# Building a Minibinder Against TsaB, One Variant at a Time

The target is TsaB, the dimerization subunit type 1 of the tRNA (adenosine(37)-N6)-threonylcarbamoyltransferase complex, from an Alphaproteobacteria bacterium.

Target sequence: MKDPHLRILALDTTLSACSVALLADSEIVGFETACIARGHAEALLPMVMQVCAQAEKTLADIDRIAVTVGPGTFVGIRVGVAAARAFGLALDIPVTGVTTLEALAATAKPDTGPIAAVIDARNNQYYAQLFDGENRPADKPQLLQTEALITLVSDAAASLTGPGADALAAAIAAQSSCRSPIIPVLTPDARIIAQLATGREAQAPNTIRPLYLRPPDAKLPHARTPRSIA

Starting binder, 83 residues: MAEEEIRELYEEAKKSRDLKAFYKLFRAMIDQIHDPELKIIFEVQGSILLEALEEAAEEGDEEGYEEALKAIEETVEFFLEIV

A model of the two together, with the target as the first chain:
Amino acid sequence: MKDPHLRILALDTTLSACSVALLADSEIVGFETACIARGHAEALLPMVMQVCAQAEKTLADIDRIAVTVGPGTFVGIRVGVAAARAFGLALDIPVTGVTTLEALAATAKPDTGPIAAVIDARNNQYYAQLFDGENRPADKPQLLQTEALITLVSDAAASLTGPGADALAAAIAAQSSCRSPIIPVLTPDARIIAQLATGREAQAPNTIRPLYLRPPDAKLPHARTPRSIA
Amino acid sequence: MAEEEIRELYEEAKKSRDLKAFYKLFRAMIDQIHDPELKIIFEVQGSILLEALEEAAEEGDEEGYEEALKAIEETVEFFLEIV
Repeated sequence: MKDPHLRILALDTTLSACSVALLADSEIVGFETACIARGHAEALLPMVMQVCAQAEKTLADIDRIAVTVGPGTFVGIRVGVAAARAFGLALDIPVTGVTTLEALAATAKPDTGPIAAVIDARNNQYYAQLFDGENRPADKPQLLQTEALITLVSDAAASLTGPGADALAAAIAAQSSCRSPIIPVLTPDARIIAQLATGREAQAPNTIRPLYLRPPDAKLPHARTPRSIA
Repeated sequence: MAEEEIRELYEEAKKSRDLKAFYKLFRAMIDQIHDPELKIIFEVQGSILLEALEEAAEEGDEEGYEEALKAIEETVEFFLEIV
């Protein structure tokens, strides 16, 4: 990346927070975060307005949108990706996607050694990704059964981060005398997302895709709802 | 008056569950906004919420549909406070 004047608006809505940051002149010039159980769509745009006001910038000043694309909650992923597409199209600027897991790991900034970013995926499973001691991906984002993830983390001697870290650490401790240190990062930080995006290629807004590691459960809603063509 | 028109469009869209009616609602609000920055914000909000609404409908996700609808209602109320 050779443009130190690149102005990046970064967004995360994938987990239990909404986070927005503006990077300009290689510095974070605006930042907002809020813990949100629901209502990410309503919170996002006021937070963008606040971040731009902090920076004394307008939307027209932005050169790129950065967004976490998942994994995370189904609704949260959709809000973030839709926002990145919509901003990109409205402002005629490109977008960059980062995964929630890499954003969590980069936010945690481990002092030494490998780290696993982990998110509870229900059904005795986790969304997980392992990063080496230089914070580089050691594998792809995966949906793993708890026992497989325990093995992966133990074999790597990895520390843990993400909203699933407490539960996984407890499961490891129940099986062995090994302990996996926790770096307590629960949600991605949009300041880190912006920084990650400076090192990445951008893409056309309508080409960015959600990362769904678990397909929707097709057995429940469609089988019970009458269909009407009206 | 603008408030009456917008509320009627919202109630029609809500009752019909027709995506085109929601597009009409957002277009009507956006066309009344003169501040270029605010116009972009409402265009983006409309795109986000209509995509969420469409995806929820296609997947039969009634909880997601109701969440998107409530967010549209709150967007309408915000519009009416600033116009």

Every structure and every binding effect described here is a computed estimate, not a measurement, and would need experiments to confirm it.

## Trial 1: I40M + E59S + E67T

The first variant changes three binder residues. In the starting design, Ile40 on helix 3 packs on the target's Leu59 and Leu91. Glu59, at the far end of the same helix, rests on the target's Phe74, and Glu67 on helix 4 forms a salt bridge with the target's Arg38.

The variant is expected to be a weaker binder, so the starting design remains the current lead. The model settles on no reliable pose for it, so its new contacts are unknown. One likely factor is the loss of two acidic side chains, at least one of which had a basic partner, but the three mutations can't be separated.

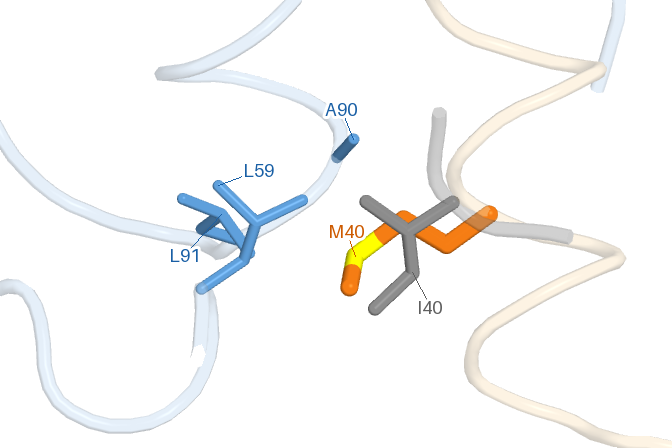
Close-up of I40M near the target's Leu59, Ala90 and Leu91, with the old side chain in gray, the new one in orange and the target's residues in blue. These views use one predicted model apiece and draw its polar contacts as dashes; some don't hold up in repeat predictions, and the text doesn't count them.

## Trial 2: I41L

Ile41 sits mid-helix 3 and packs on the target's Leu45, Met49 and Leu59. This mutation keeps the side chain the same size and just as greasy, but moves its branch point.

The modelled interface improves, and I41L is carried forward. Leu41 keeps all three contacts and adds the target's Val48 and Phe87. The whole pose shifts as well: binder residues Tyr23 and Ile30 now pack on the target's Ile229, while Val44 lets go of Leu45. Leucine's different shape probably suits this greasy pocket better.

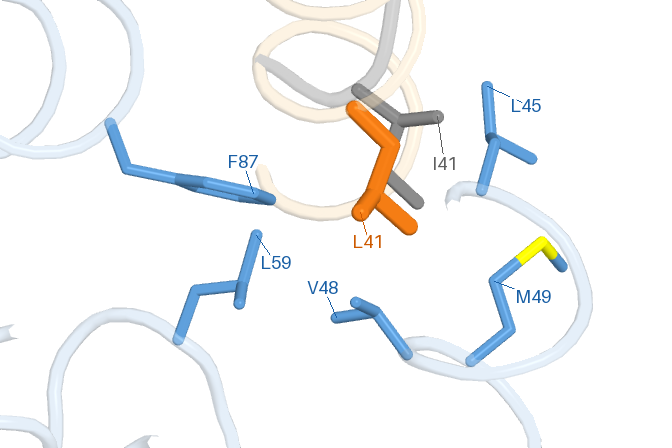
Close-up of I41L among the target's Leu45, Val48, Met49, Leu59 and Phe87.

## Trial 3: E37Y

Glu37 lies near the start of helix 3. It packs on the target's Thr58 and Leu59, and its side chain hydrogen-bonds to the backbone of Leu59 and Ala60. The mutation replaces a compact acid with a bulky aromatic ring.

This single change is expected to hurt binding, and the current lead stands. No trustworthy pose emerges for Tyr37, so what it touches is unclear. Tyrosine lacks the carboxylate that made those backbone hydrogen bonds, which may be the cost.

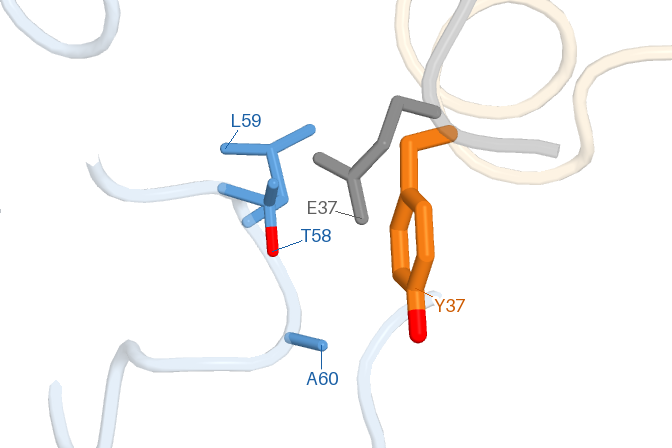
Close-up of E37Y beside the target's Thr58, Leu59 and Ala60.

## Trial 4: Q45E + L50K

Gln45, in the middle of helix 3, hydrogen-bonds through its side chain to the backbone of the target's Ala41 and packs on the target's Leu45. Leu50 has only a light touch on the target's Ile229. Both mutations introduce a charge.

The variant is predicted to bind far more weakly, and neither mutation is kept. Again the model gives no dependable pose. Exchanging a neutral amide for an acid may disturb the hydrogen bond at position 45, though Lys50 could share the blame.

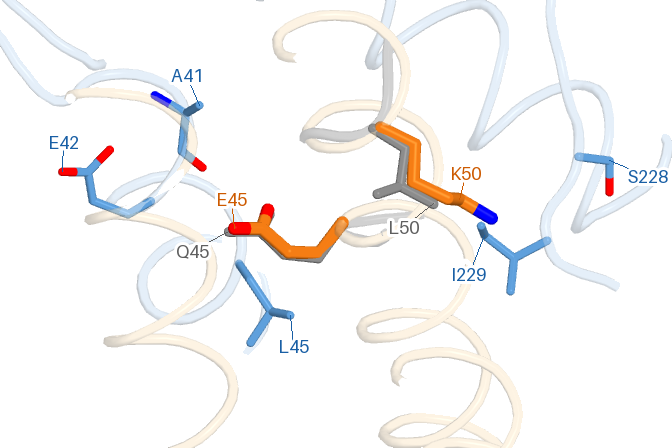
Close-up of Q45E and L50K, with the variant laid onto the earlier design's pose, near the target's Ala41, Glu42, Leu45, Ser228 and Ile229.

## Trial 5: S47M + E51D + A52L

These three positions lie close together on helix 3. Ser47 hydrogen-bonds through its side chain to the backbone of the target's Arg227, Glu51 forms a salt bridge with the target's Arg224, and Ala52 has no lasting contact with the target.

The modelled interface improves greatly, and all three mutations join the current lead. Met47 packs on the target's Ala86, Leu89 and Pro226. Asp51 keeps the salt bridge with Arg224, and Leu52 reaches the target's Arg78, Val79 and Ala82. A few contacts made by Glu37, Ile40 and Leu41 are lost. The added greasy surface is a likely reason for the gain, but the trial doesn't show how much each mutation contributes.

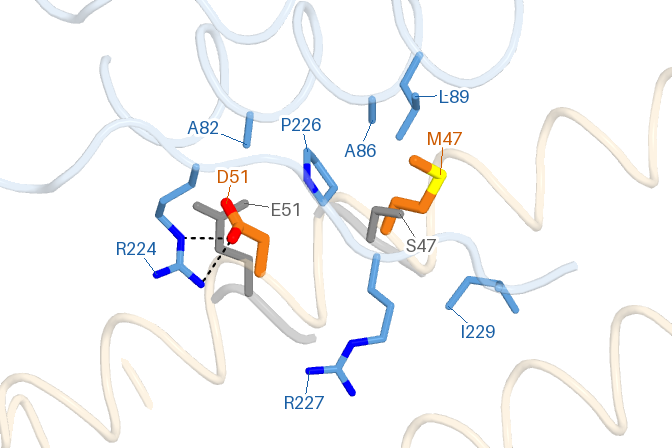
Close-up of S47M and E51D with the target's Ala82, Ala86, Leu89, Arg224, Pro226, Arg227 and Ile229.

## Trial 6: D51N + E67K

Both mutations remove an acid. Asp51 packs on and forms a salt bridge with the target's Arg224, and Glu67 on helix 4 pairs with the target's Arg38.

The variant is expected to be a much weaker binder, and the current lead is unchanged. Asn51 merely grazes the target's Ala82 and Arg224, and Lys67 has a faint contact with Val75. Both salt bridges are gone, and Lys67 brings positive charge to a place where an arginine had been paired. That loss of charge pairing probably matters, whichever position weighs more.

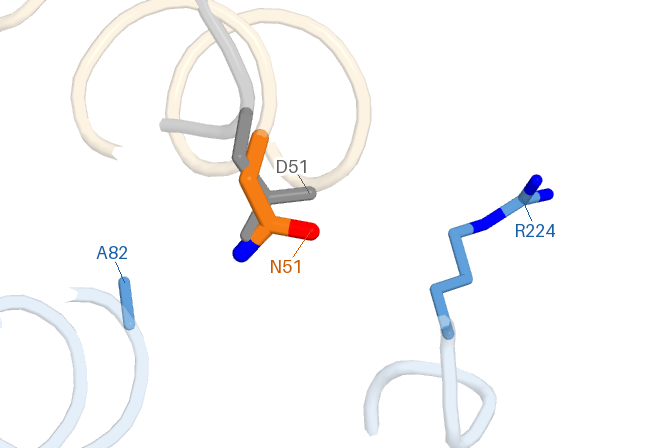
Close-up of D51N near the target's Ala82 and Arg224.

## Trial 7: G64F

Gly64 is near the start of helix 4. With no side chain, it makes no steady contact with the target. The mutation puts a large aromatic ring there.

This variant is predicted to bind better, and G64F is carried forward. Phe64 packs on the target's Val75 and Arg78. The simplest inference is that a bare spot now contributes greasy, aromatic surface.

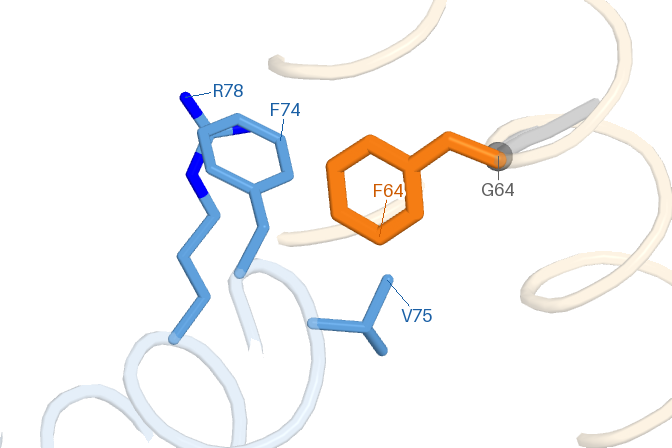
Close-up of G64F with the target's Phe74, Val75 and Arg78.

## Trial 8: R27K

Arg27, on helix 2, lightly touches the target's Ile229. The mutation keeps the positive charge and alters the group that carries it.

The prediction is essentially unchanged, so the current lead keeps Arg27. Lys27 has the same light touch on Ile229, and binder residue Met47 picks up the target's Leu89. With charge and contact both preserved, a neutral result is unsurprising.

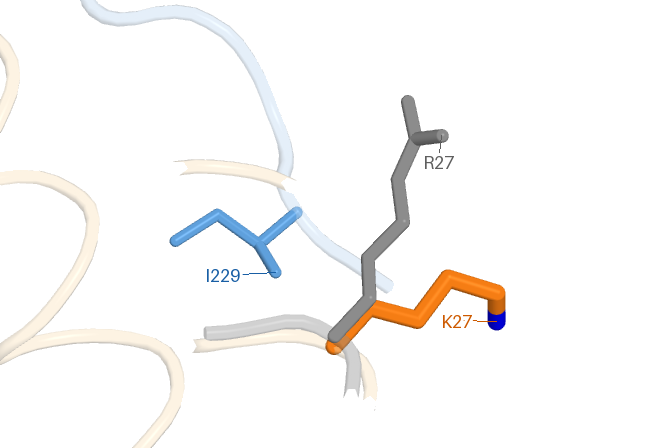
Close-up of R27K beside the target's Ile229.

## Trial 9: I48N + E59R

Ile48 on helix 3 packs on three small target residues, Ala82, Ala83 and Ala86. Glu59 forms a salt bridge with the target's Arg78 and packs on Leu220. One mutation swaps a greasy side chain for a polar amide, and the other reverses a charge.

The modelled interface deteriorates badly, and the current lead stands. Asn48 still packs on Ala82 and Ala83 but loses Ala86. Arg59 packs on the target's Phe74 and Leu220 without the salt bridge. Putting a positive charge where an acid had paired with Arg78 is a plausible cause, but Asn48 may contribute.

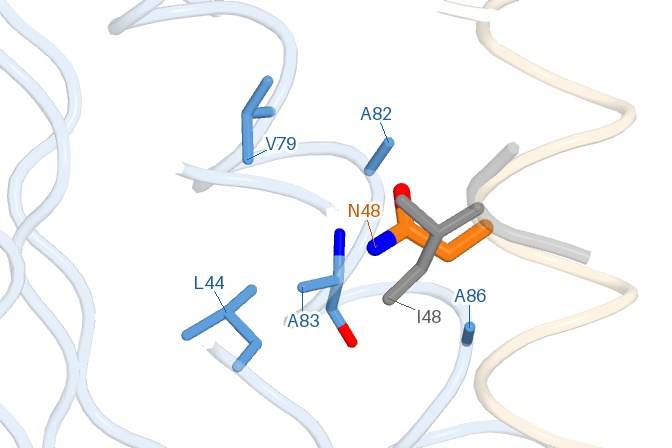
Close-up of I48N against the target's Leu44, Val79, Ala82, Ala83 and Ala86.

## Trial 10: L41M + E43F + M47S

Leu41 packs on the target's Met49 and Leu59, Glu43 brushes Ile229 and Ala230, and Met47 packs on Ala86 and Pro226. The last mutation restores the serine of the starting design.

The variant is expected to bind far more weakly, and none of its mutations is kept. Met41 holds its contacts and adds the target's Leu45, while Phe43 packs on Ala90, Ile229 and Ala230. Ser47 loses its greasy contacts and hydrogen-bonds to the backbone of Ile229 instead. Losing Met47's greasy surface is the likeliest cost visible here, though the trial can't isolate it.

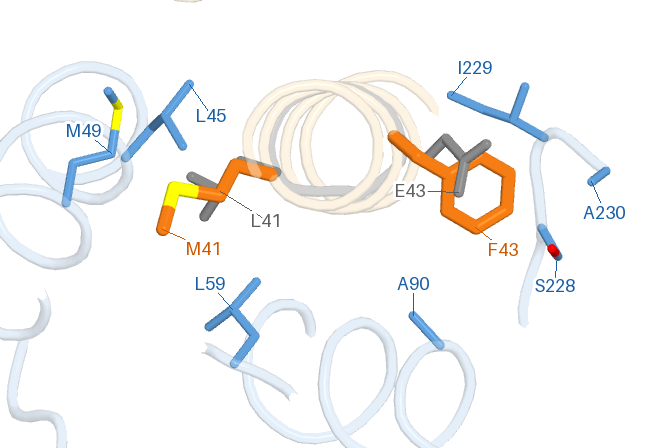
Close-up of L41M and E43F near the target's Leu45, Met49, Leu59, Ala90, Ser228, Ile229 and Ala230.

## Trial 11: E55N + I82A

Glu55 on helix 3 packs on and forms a salt bridge with the target's Arg78. Ile82, near the end of helix 4, lightly touches the target's Met49. Both new side chains are uncharged, and the alanine is much smaller than the isoleucine.

The pair is expected to hurt binding, so the current lead continues unaltered. Asn55 turns to the target's Pro221 and hydrogen-bonds with Arg224, while the binder's new Ala82 makes no steady contact. A neutral amide can't replace the salt bridge to Arg78, which probably explains part of the loss.

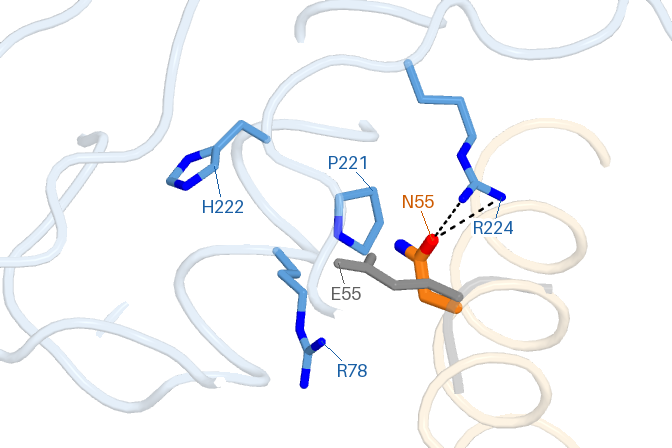
Close-up of E55N with the target's Arg78, Pro221, His222 and Arg224.

## Trial 12: I48T + I72S

Position 48 is changed again: Ile48 still packs on the target's Ala82, Ala83 and Ala86. Ile72, on helix 4, has no steady contact with the target. Each mutation replaces isoleucine with a smaller, more polar residue.

The modelled interface improves, and both mutations are carried forward. Thr48 keeps Ala82 and Ala83 but gives up Ala86, and Ser72 still makes no steady contact. Elsewhere, the binder's Asp51 gains a salt bridge with the target's Arg85, while Tyr23 and Met47 each lose a contact. The extra charge pairing may help, but neither mutation can be credited alone.

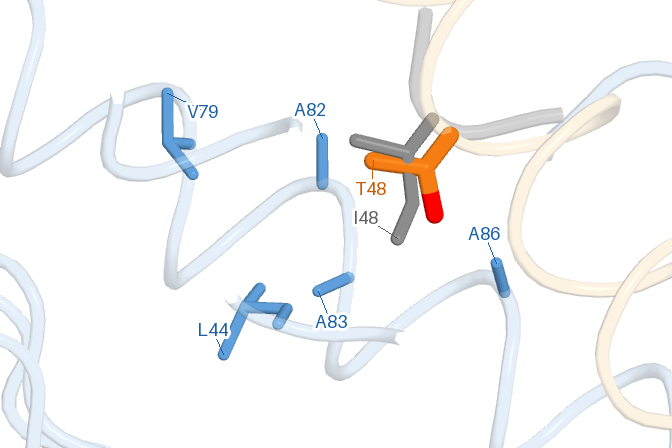
Close-up of I48T against the target's Leu44, Val79, Ala82, Ala83 and Ala86.

## Trial 13: L52F + E54L + E74K

Leu52 packs on the target's Arg78, Val79 and Ala82. Glu54 forms salt bridges with the target's Arg224 and Arg227, and Glu74 on helix 4 packs on the target's Glu42, an acid facing an acid.

The variant is predicted to be a much weaker binder, and the current lead holds. Phe52 swaps Ala82 for the target's Ala41, Leu54 finds no steady contact, and Lys74 still packs on Glu42. Glu58 also loses its salt bridge with Arg224. The loss of acidic partners for the target's arginines is the likeliest reason, though all three mutations came together.

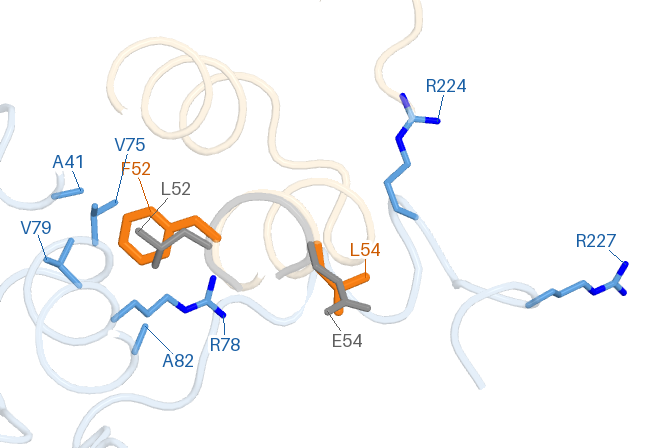
Close-up of L52F and E54L with the target's Ala41, Val75, Arg78, Val79, Ala82, Arg224 and Arg227.

## Trial 14: Q45T

Position 45 returns, this time alone. Gln45 still hydrogen-bonds through its side chain to the backbone of the target's Ala41 and packs on Leu45. Threonine is also polar, but shorter.

Binding is expected to suffer severely, and Gln45 stays in the current lead. Thr45 loses the hydrogen bond and only skims Leu45. The binder's Leu50 gains contacts with the target's Arg227 and Ile229, evidently without making up the difference. The shorter side chain probably can't do glutamine's two jobs.

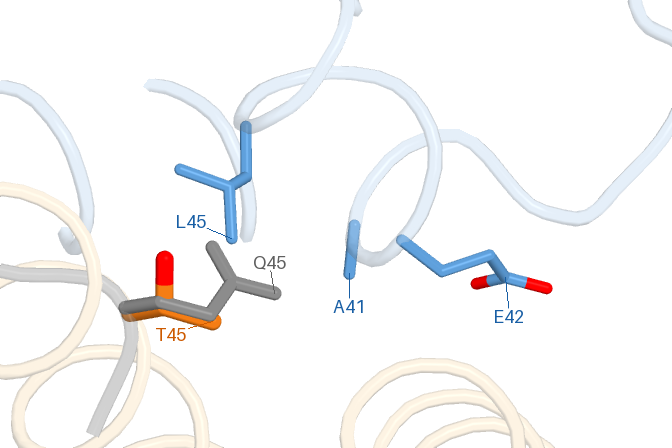
Close-up of Q45T beside the target's Ala41, Glu42 and Leu45.

## Trial 15: Y23F + V44L + E74R

Tyr23 on helix 2 packs on the target's Ile229, Val44 on helix 3 packs on Ala86 and Phe87, and Glu74 packs on Glu42. The mutations remove a hydroxyl, enlarge a greasy side chain and reverse a charge.

This variant is expected to be a weaker binder, and none of the three is adopted. Phe23 and Arg74 keep their predecessors' contacts, while Leu44 trades Ala86 for the target's Ala90. Several neighbours even gain contacts, so the contacts don't explain the result.

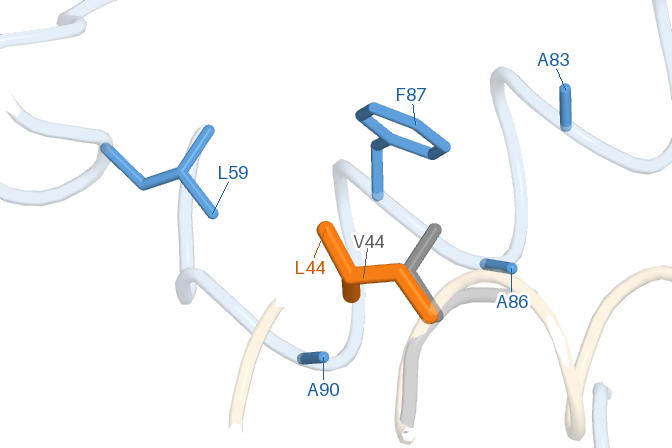
Close-up of V44L near the target's Leu59, Ala83, Ala86, Phe87 and Ala90.

## The final design

The overall best is the variant from trial 12. It carries I41L, S47M, I48T, E51D, A52L, G64F and I72S, and is predicted to bind far better than the starting design.

Final binder: MAEEEIRELYEEAKKSRDLKAFYKLFRAMIDQIHDPELKILFEVQGMTLLDLLEEAAEEGDEEFYEEALKASEETVEFFLEIV

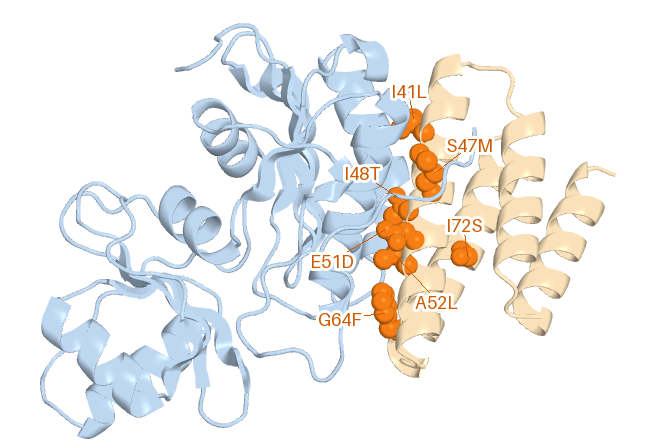
The whole final complex, with the target in pale blue, the binder in pale orange and the side chains that differ from the start shown as orange spheres.

## What this target wants from a binder

The predictions favor a helix 3 that combines greasy contacts with acids. Leucine at 41 does better than isoleucine when tested alone. Methionine at 47 and leucine at 52 arrive in a strongly favorable group, and both variants that alter them fare much worse, though always alongside other mutations. On helix 4, phenylalanine at 64 is favored on its own evidence.

Around that greasy surface, the target presents Arg38, Arg78, Arg85, Arg224 and Arg227. The predictions favor keeping acids at 51, 54, 55, 59 and 67 to meet them. Every variant that removes one of these acids is predicted to be worse, but each also changes something else.

Two polar positions have clearer support. Glutamine at 45 and glutamate at 37 both hydrogen-bond to the target's backbone, and the single mutations Q45T and E37Y are both unfavorable. Position 48 accepts threonine in a favorable pair, while asparagine appears only in an unfavorable one. Position 27 seems indifferent to arginine or lysine.

What to avoid, then, is neutralizing or reversing the acids that face arginines, shortening Gln45, or assuming that more contacts mean better binding: trial 15 gains several and is still predicted to be worse.